Interviewer: The target is 5-carboxymethyl-2-hydroxymuconate isomerase from Pseudomonadota: MPHLTLEYSANLNTFDAKATLLAINTALAATGHFVEVDIKSRSHRCDTYAVGTASAPRAFVHADLAILSGRPLDTRRELSASVLAVLQARCSAPASDPISPIHREYSRSNAAS

The starting minibinder is: MDDDEEIEETREIVVFNDGKRARLRFEYVEPPREDGERRFDITVYFESLTGAPIRERVYPRAR

This is the structural model for those sequences.
């Protein structure tokens, strides 16, 4: 532990899965919460996939991160955010437009506490 | 209780992809708790808002 599985739709023709796995492992190691060599990841290119029911162009990249339980919520948020940040960087590039600030809406609380 | 809560987040970033608009939808959901393990589903969805083919931008490989 930890283990990460990366799956992606085949229509992402330029997606570099190996570089993405390494970037993810590097980001997880940088958090300091793991022994570096214990971080293991793998990928699968999905030649057959569906996203919803529409025939419009759609694609996905999915990471399943498994960790041992017992870590506090702030740590779990840090870990998931670190993986998401790598996926954002690998799956999009800055456009000529300003970076959207919508990531602040990202912290919607479940408020169930 | 708060460390046992599901985390559901949806994030949208509008980017220009090769001169056309595409919407990238990022979401993650902390999966239901399992004894001994915690699992995180972190997904980036791509949807063409214009009907154009999906074009992701891969950050640099050596160029």
């Amino acid at each position: 532990m930890p283990h990460l599985t990366l799956e992606y739709s085949a229509n992402l023709n330029t997606f570099d899965a190996k570089a993405t796995l390494l970037a993810i492992n590097t980001a997880l190691a940088a958090t300091g919460h793991f022994v570096e060599v214990d971080i293991k990841s793998r990928s699968h290119r999905c030649d057959t996939y569906a996203v919803g029911t529409a025939s419009a162009p759609r694609a996905f990249v999915h990471a399943d991160l498994a960790i041992l339980s017992g870590r506090p919520l702030d740590t779990r948020r840090e870990l998931s955010a670190s993986v998401l940040a790598v996926l954002q960087a690998r799956c999009s590039a800055p456009a000529s437009d300003p970076i959207s600030p919508i990531h602040r809406e990202y912290s919607r609380s479940n408020a169930a506490s | 209780m708060d460390d046992d809560e599901e985390i559901e987040e949806t994030r949208e970033i509008v980017v220009f992809n090769d001169g056309k608009r595409a919407r990238l939808r990022f979401e993650y959901v902390e999966p239901p708790r399992e004894d001994g393990e915690r699992r995180f589903d972190i997904t980036v969805y791509f949807e063409s808002l214009t009907g154009a083919p999906i074009r992701e931008r891969v950050y640099p490989r050596a160029r």

Designer: Every structure and every effect on binding here comes from computation, not experiment.

Interviewer: Assume Y28L is introduced into the binder. Is binding predicted to drop?

Designer: No, it's predicted to rise. On the binder's second strand, Y28 rests against the target's helical S80. Leucine keeps that contact and also reaches target L84, so a branched, nonpolar side chain may fit this helix better than a bulky ring. This candidate becomes the template, the design that further substitutions build on.

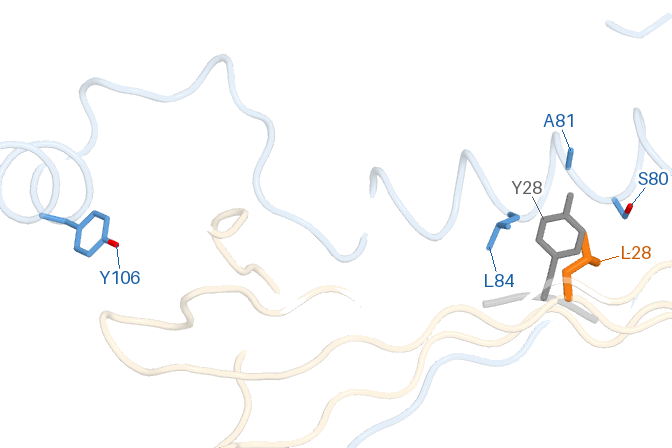
Y28L is shown near target S80 and L84, with the old side chain gray, the new one orange and target residues blue. Here and below, any dashes link polar atoms that lie close in one sampled model; only those that persist from model to model count as bonds in the text.

Interviewer: After E30D and F40Q, does the binder hold the target more or less avidly?

Designer: Far less avidly, by prediction. In the template, second-strand E30 forms a salt bridge with target R76, while third-strand F40 lies against target L65, I67, R76 and S80. The candidate cannot be placed reliably, so its contacts are unknown. Shortening the acid could break the bridge, and a polar amide could poorly replace the ring, but I can't separate the two. The template stays.

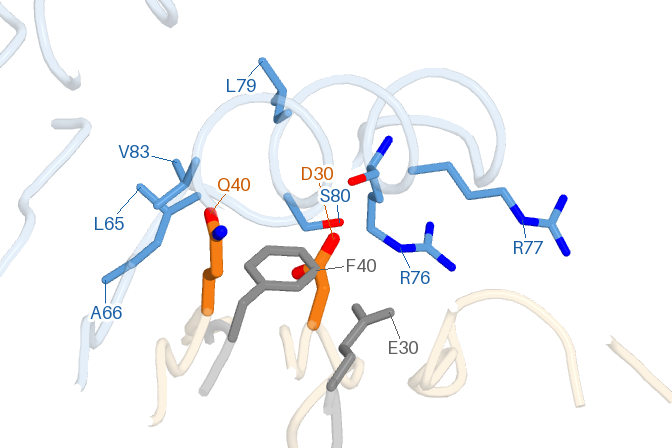
E30D and F40Q are overlaid on the template's pose near target L65, R76 and S80.

Interviewer: Does F40W make it bind better?

Designer: No, predicted binding stays about the same. Tryptophan meets the same target residues as phenylalanine and preserves the backbone hydrogen bond to target L65. The site seems to accept a larger aromatic ring without rewarding it, and F40 remains.

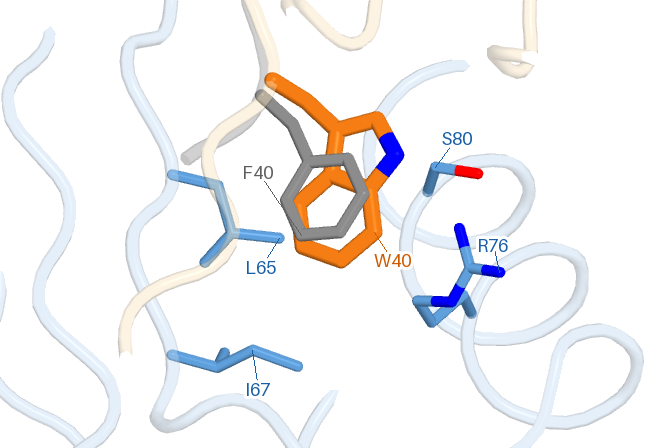
F40W is shown with target L65, I67, R76 and S80.

Interviewer: Does a candidate with E47P and S48D retain less affinity than the template?

Designer: Yes, it's predicted to retain far less. On the binder's third strand, E47 makes a salt bridge with target R58, and S48 shares a backbone hydrogen bond with target P57. No dependable bound structure emerges for the candidate. Proline removes both a charge and a backbone NH and could distort the strand, though the aspartate may also contribute. Neither is kept.

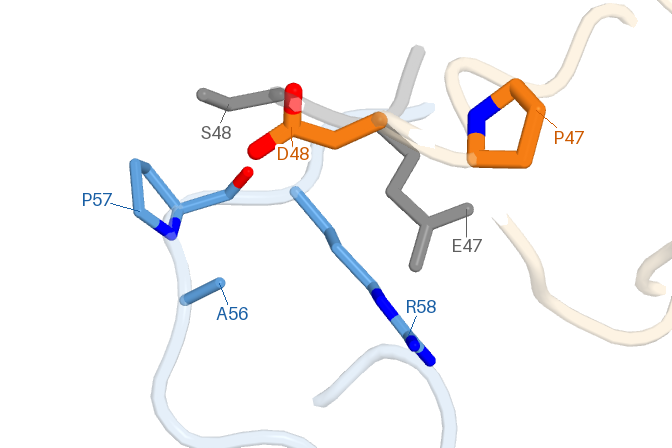
E47P and S48D are shown beside target A56, P57 and R58.

Interviewer: Should I expect F16E with F40G to leave binding intact, or change it?

Designer: Expect a large change for the worse. First-strand F16 has no lasting target contact in the template, whereas F40 sits between the target's strand and helix. Glycine would leave that space empty and make the binder's strand more flexible. That is only a plausible cause, since two residues change and the candidate's placement is uncertain. The template stands.

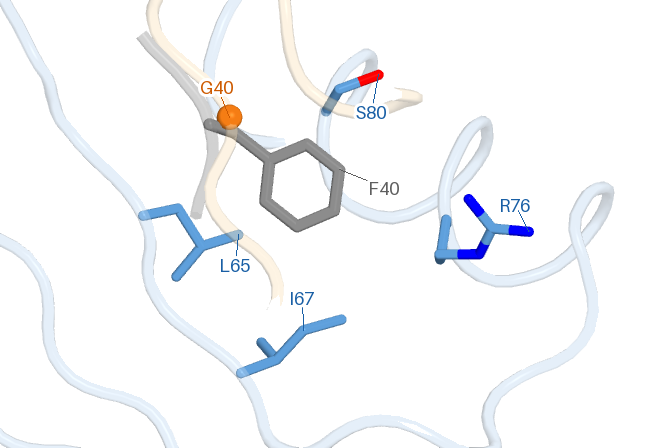
F40G is shown with target L65, I67, R76 and S80.

Interviewer: Is binding worse or better with F16E alone?

Designer: Better, in the prediction. Where phenylalanine has no regular partner, glutamate just grazes target I102, H103 and Y106. Elsewhere, binder R38 gains contact with target I67, and binder E56 loses its contact and hydrogen bond with target T14. These changes don't clearly explain the gain, but the result points to F40G as the cause of the previous loss. F16E joins the template.

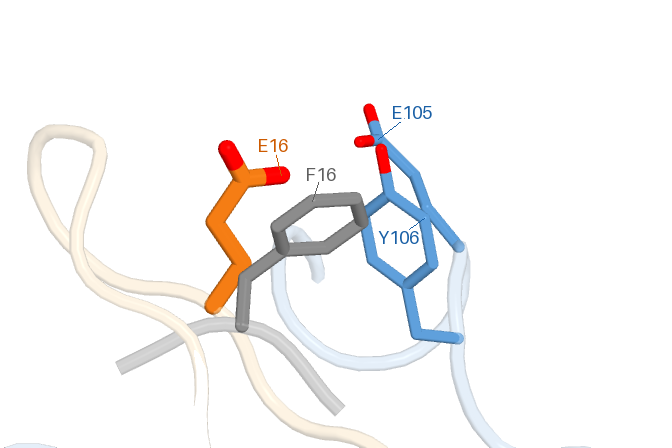
F16E is shown near target E105 and Y106.

Interviewer: Suppose R63N is introduced. Is binding predicted to fall?

Designer: No, it's predicted to stay level. This is the binder's C-terminal residue, and neither arginine nor asparagine engages the target consistently. The template keeps R63.

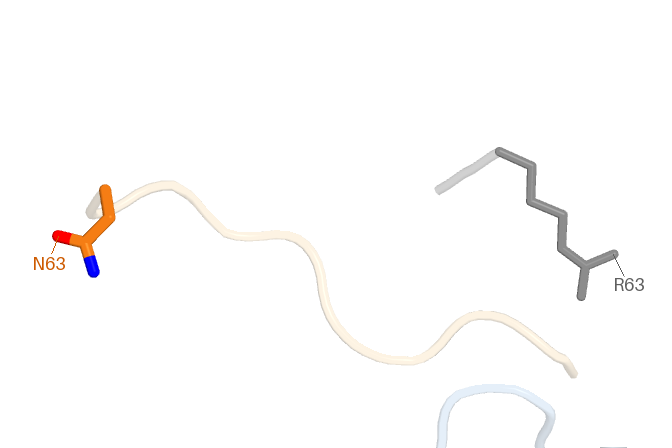
R63N is shown with the template overlaid on the candidate's pose and no target residue close enough to draw.

Interviewer: After M1S and P31R in the binder, is binding more or less avid?

Designer: Far more avid, as modelled. Binder position 1 makes no sustained target contact either way. Loop residue P31 makes none either, but arginine there forms a salt bridge with D64 on a target strand. The pose also shifts, and binder I42 gains contact with target S80. The new charge pair is the likeliest explanation, especially as the binder's acidic D41 lies near that same aspartate, but no candidate isolates P31R. Both substitutions enter the template.

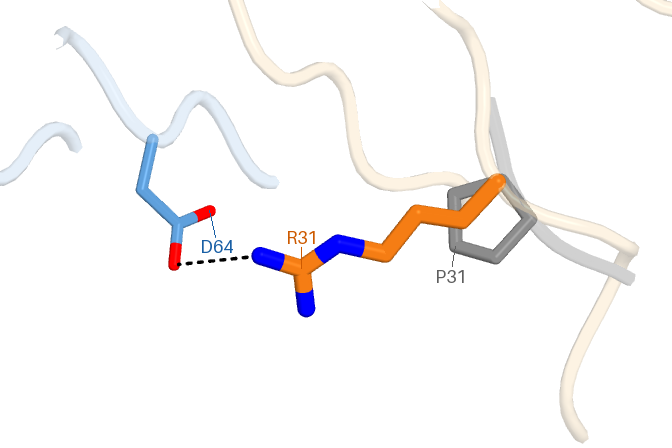
P31R is shown with target D64.

Interviewer: Does R55D improve binding?

Designer: No, computed binding is about the same. R55, in a binder loop, has no stable partner on the target, and aspartate only brushes target N11, N13 and T14. Such light contact may be why reversing the charge matters so little. It isn't carried forward.

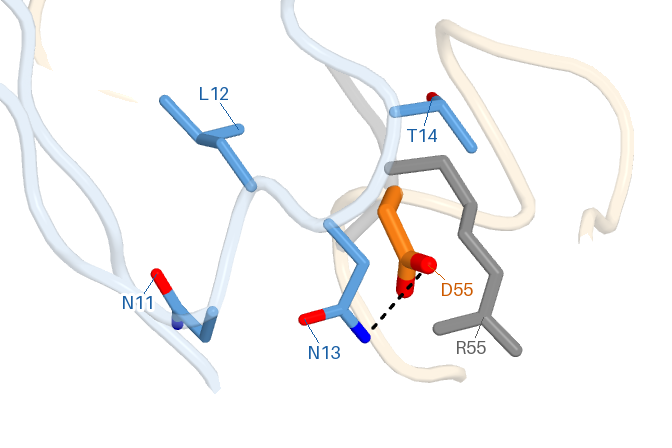
R55D is shown near target N11, L12, N13 and T14.

Interviewer: Does the candidate combining E6L and R55D retain less affinity than the template?

Designer: No, its predicted affinity is much the same. Binder loop position 6 has no persistent target contact with either side chain. Here binder D55 forms a hydrogen bond to target N13, which arginine lacks, but a surface hydrogen bond may do little more than replace one to water. Neither substitution is kept.

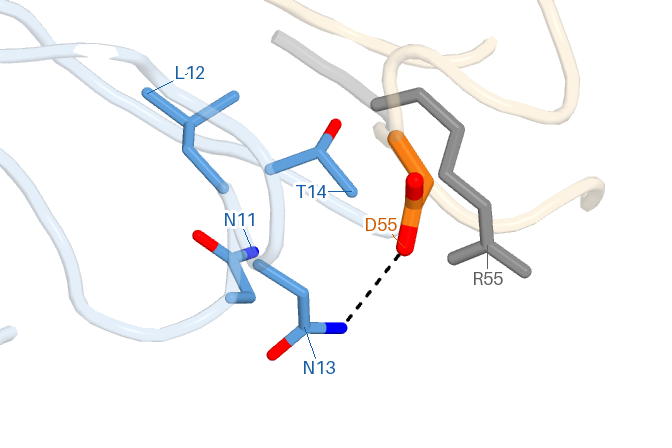
R55D is shown beside the target stretch from N11 to T14.

Interviewer: Should I expect E37I to preserve binding or alter it?

Designer: Expect it to be preserved. On the binder's third strand, E37 leans on the target's M1. Isoleucine only skims that residue and target A66 through S69. The close approach of like charges between binder D41 and target D64 also disappears, with no net benefit predicted. E37 stays.

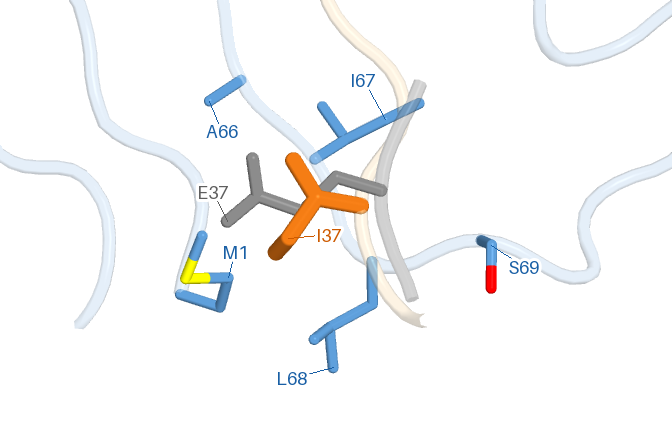
E37I is shown with target M1 and A66 through S69.

Interviewer: Is binding worse or better with E6L and E37I together?

Designer: Neither; it's predicted to be about unchanged. This time isoleucine sits against target M1 as glutamate does, suggesting that contact needs no charge. Binder position 6 still has no regular partner, and binder R38 loses contact with target S69. The template is unaltered.

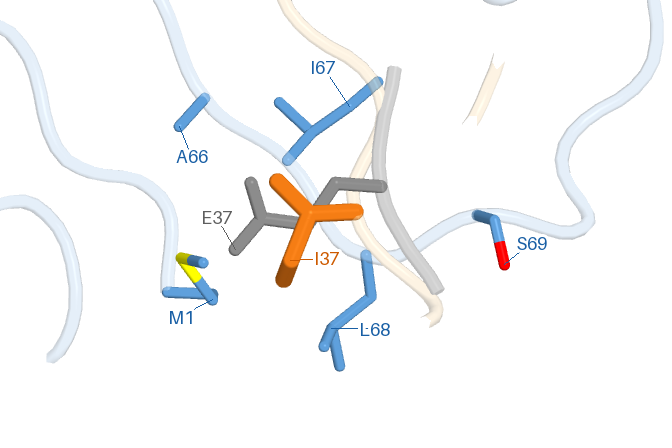
E37I is shown near target M1, I67, L68 and S69.

Interviewer: Assume E6L comes alone. Is binding predicted to drop?

Designer: No, it's predicted to hold level. Neither glutamate nor leucine settles against the target, so the added nonpolar surface apparently has nothing to cover. A hydrogen bond involving the backbone appears between binder E37 and target S69, with no evident effect. E6 remains.

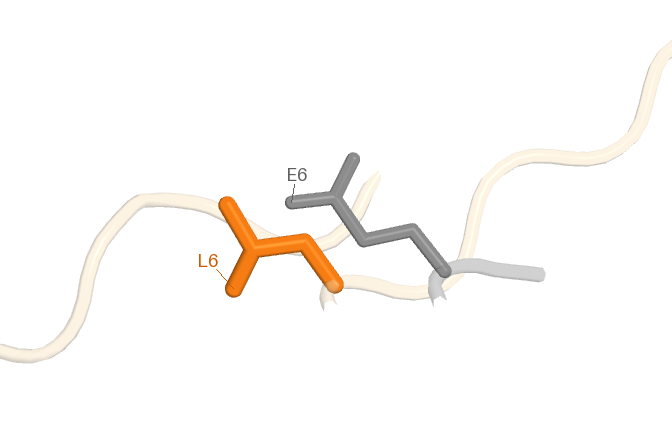
E6L is shown with no target residue close enough to draw.

Interviewer: After V14T, does the binder hold on more or less avidly?

Designer: Apparently neither; modelled binding looks unchanged. Position 14, on the binder's first strand, has no lasting target contact before or after. Threonine is also branched like valine and generally suits strands, which may make the exchange easy. The template keeps V14.

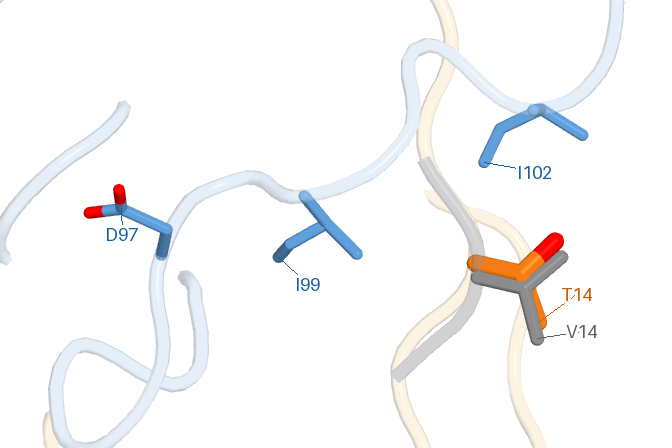
V14T is shown with target D97, I99 and I102.

Interviewer: Does L24I make it bind better?

Designer: No, predicted binding stays about the same. On the binder's second strand, L24 meets target C91 and S92, at the end of a helix. Isoleucine keeps only the S92 contact, which suggests that reaching C91 from here contributes little. L24 stays.

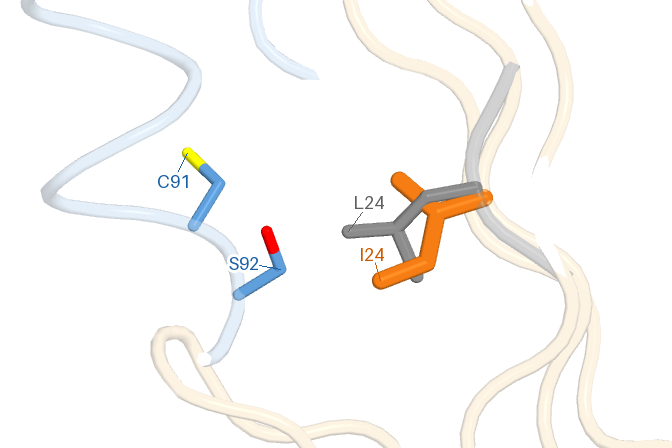
L24I is shown beside target C91 and S92.

Interviewer: Does the F46Y candidate retain less affinity than the template?

Designer: No, it's predicted to retain about the same. Third-strand F46 nestles among target L12, A59, F60, V61 and C91. Tyrosine keeps L12 and A59, including the backbone hydrogen bond to A59, but loses the others, perhaps because its hydroxyl suits those nonpolar surroundings less well. Binder I13 gains contact with target E105, which might compensate. F46 remains.

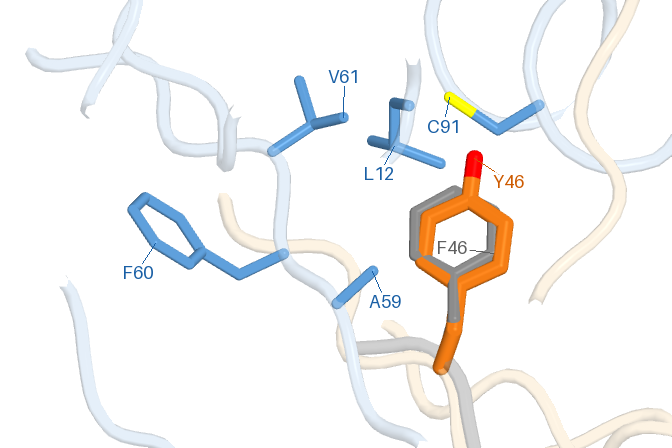
F46Y is shown with target L12, A59, F60, V61 and C91.

Interviewer: Which design comes out best overall?

Designer: The template carrying M1S, F16E, Y28L and P31R. It is predicted to bind far better than the start, and its interface is modelled with confidence. Its sequence is: SDDDEEIEETREIVVENDGKRARLRFELVERPREDGERRFDITVYFESLTGAPIRERVYPRAR

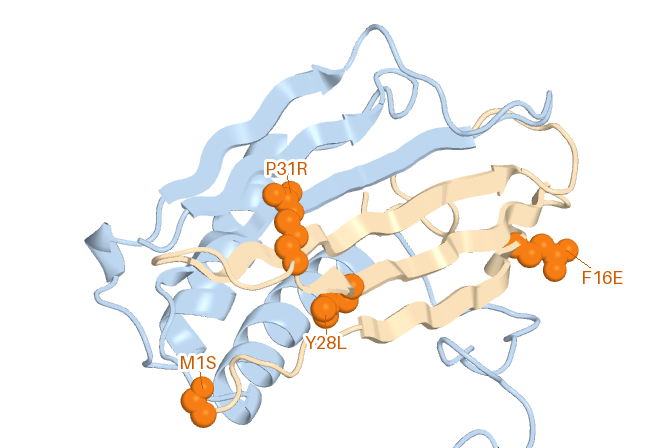
The whole final complex is shown with the target pale blue, the binder pale orange and the side chains that differ from the start as orange spheres.

Interviewer: What does this target want from a binder?

Designer: The predictions favor a strand that pairs with the target's own. Binder R38, F40, I42, V44 and F46 make backbone hydrogen bonds to target I67, L65, A63, V61 and A59, respectively. Nonpolar side chains at binder positions 40, 42 and 44 also meet the neighboring target helix, as do F26 and L28 from the second strand. Position 40 appears to need bulk, with phenylalanine or tryptophan serving. Leucine is favored over tyrosine at 28, while 46 accepts phenylalanine or tyrosine, and 24 accepts leucine or isoleucine.

Around that core, the favored design pairs opposite charges: binder R31 and R39 with target D64, binder E30 with target R76, and binder E47 with target R58. Glutamate is also preferred to phenylalanine at binder position 16, for unclear reasons.

The predictions argue against glycine at binder position 40, and against the pairs E30D with F40Q and E47P with S48D, all of which alter the pairing strand. The substitutions at binder positions 6, 14, 37, 55 and 63, on the rim of the interface or away from it, offer no predicted gain.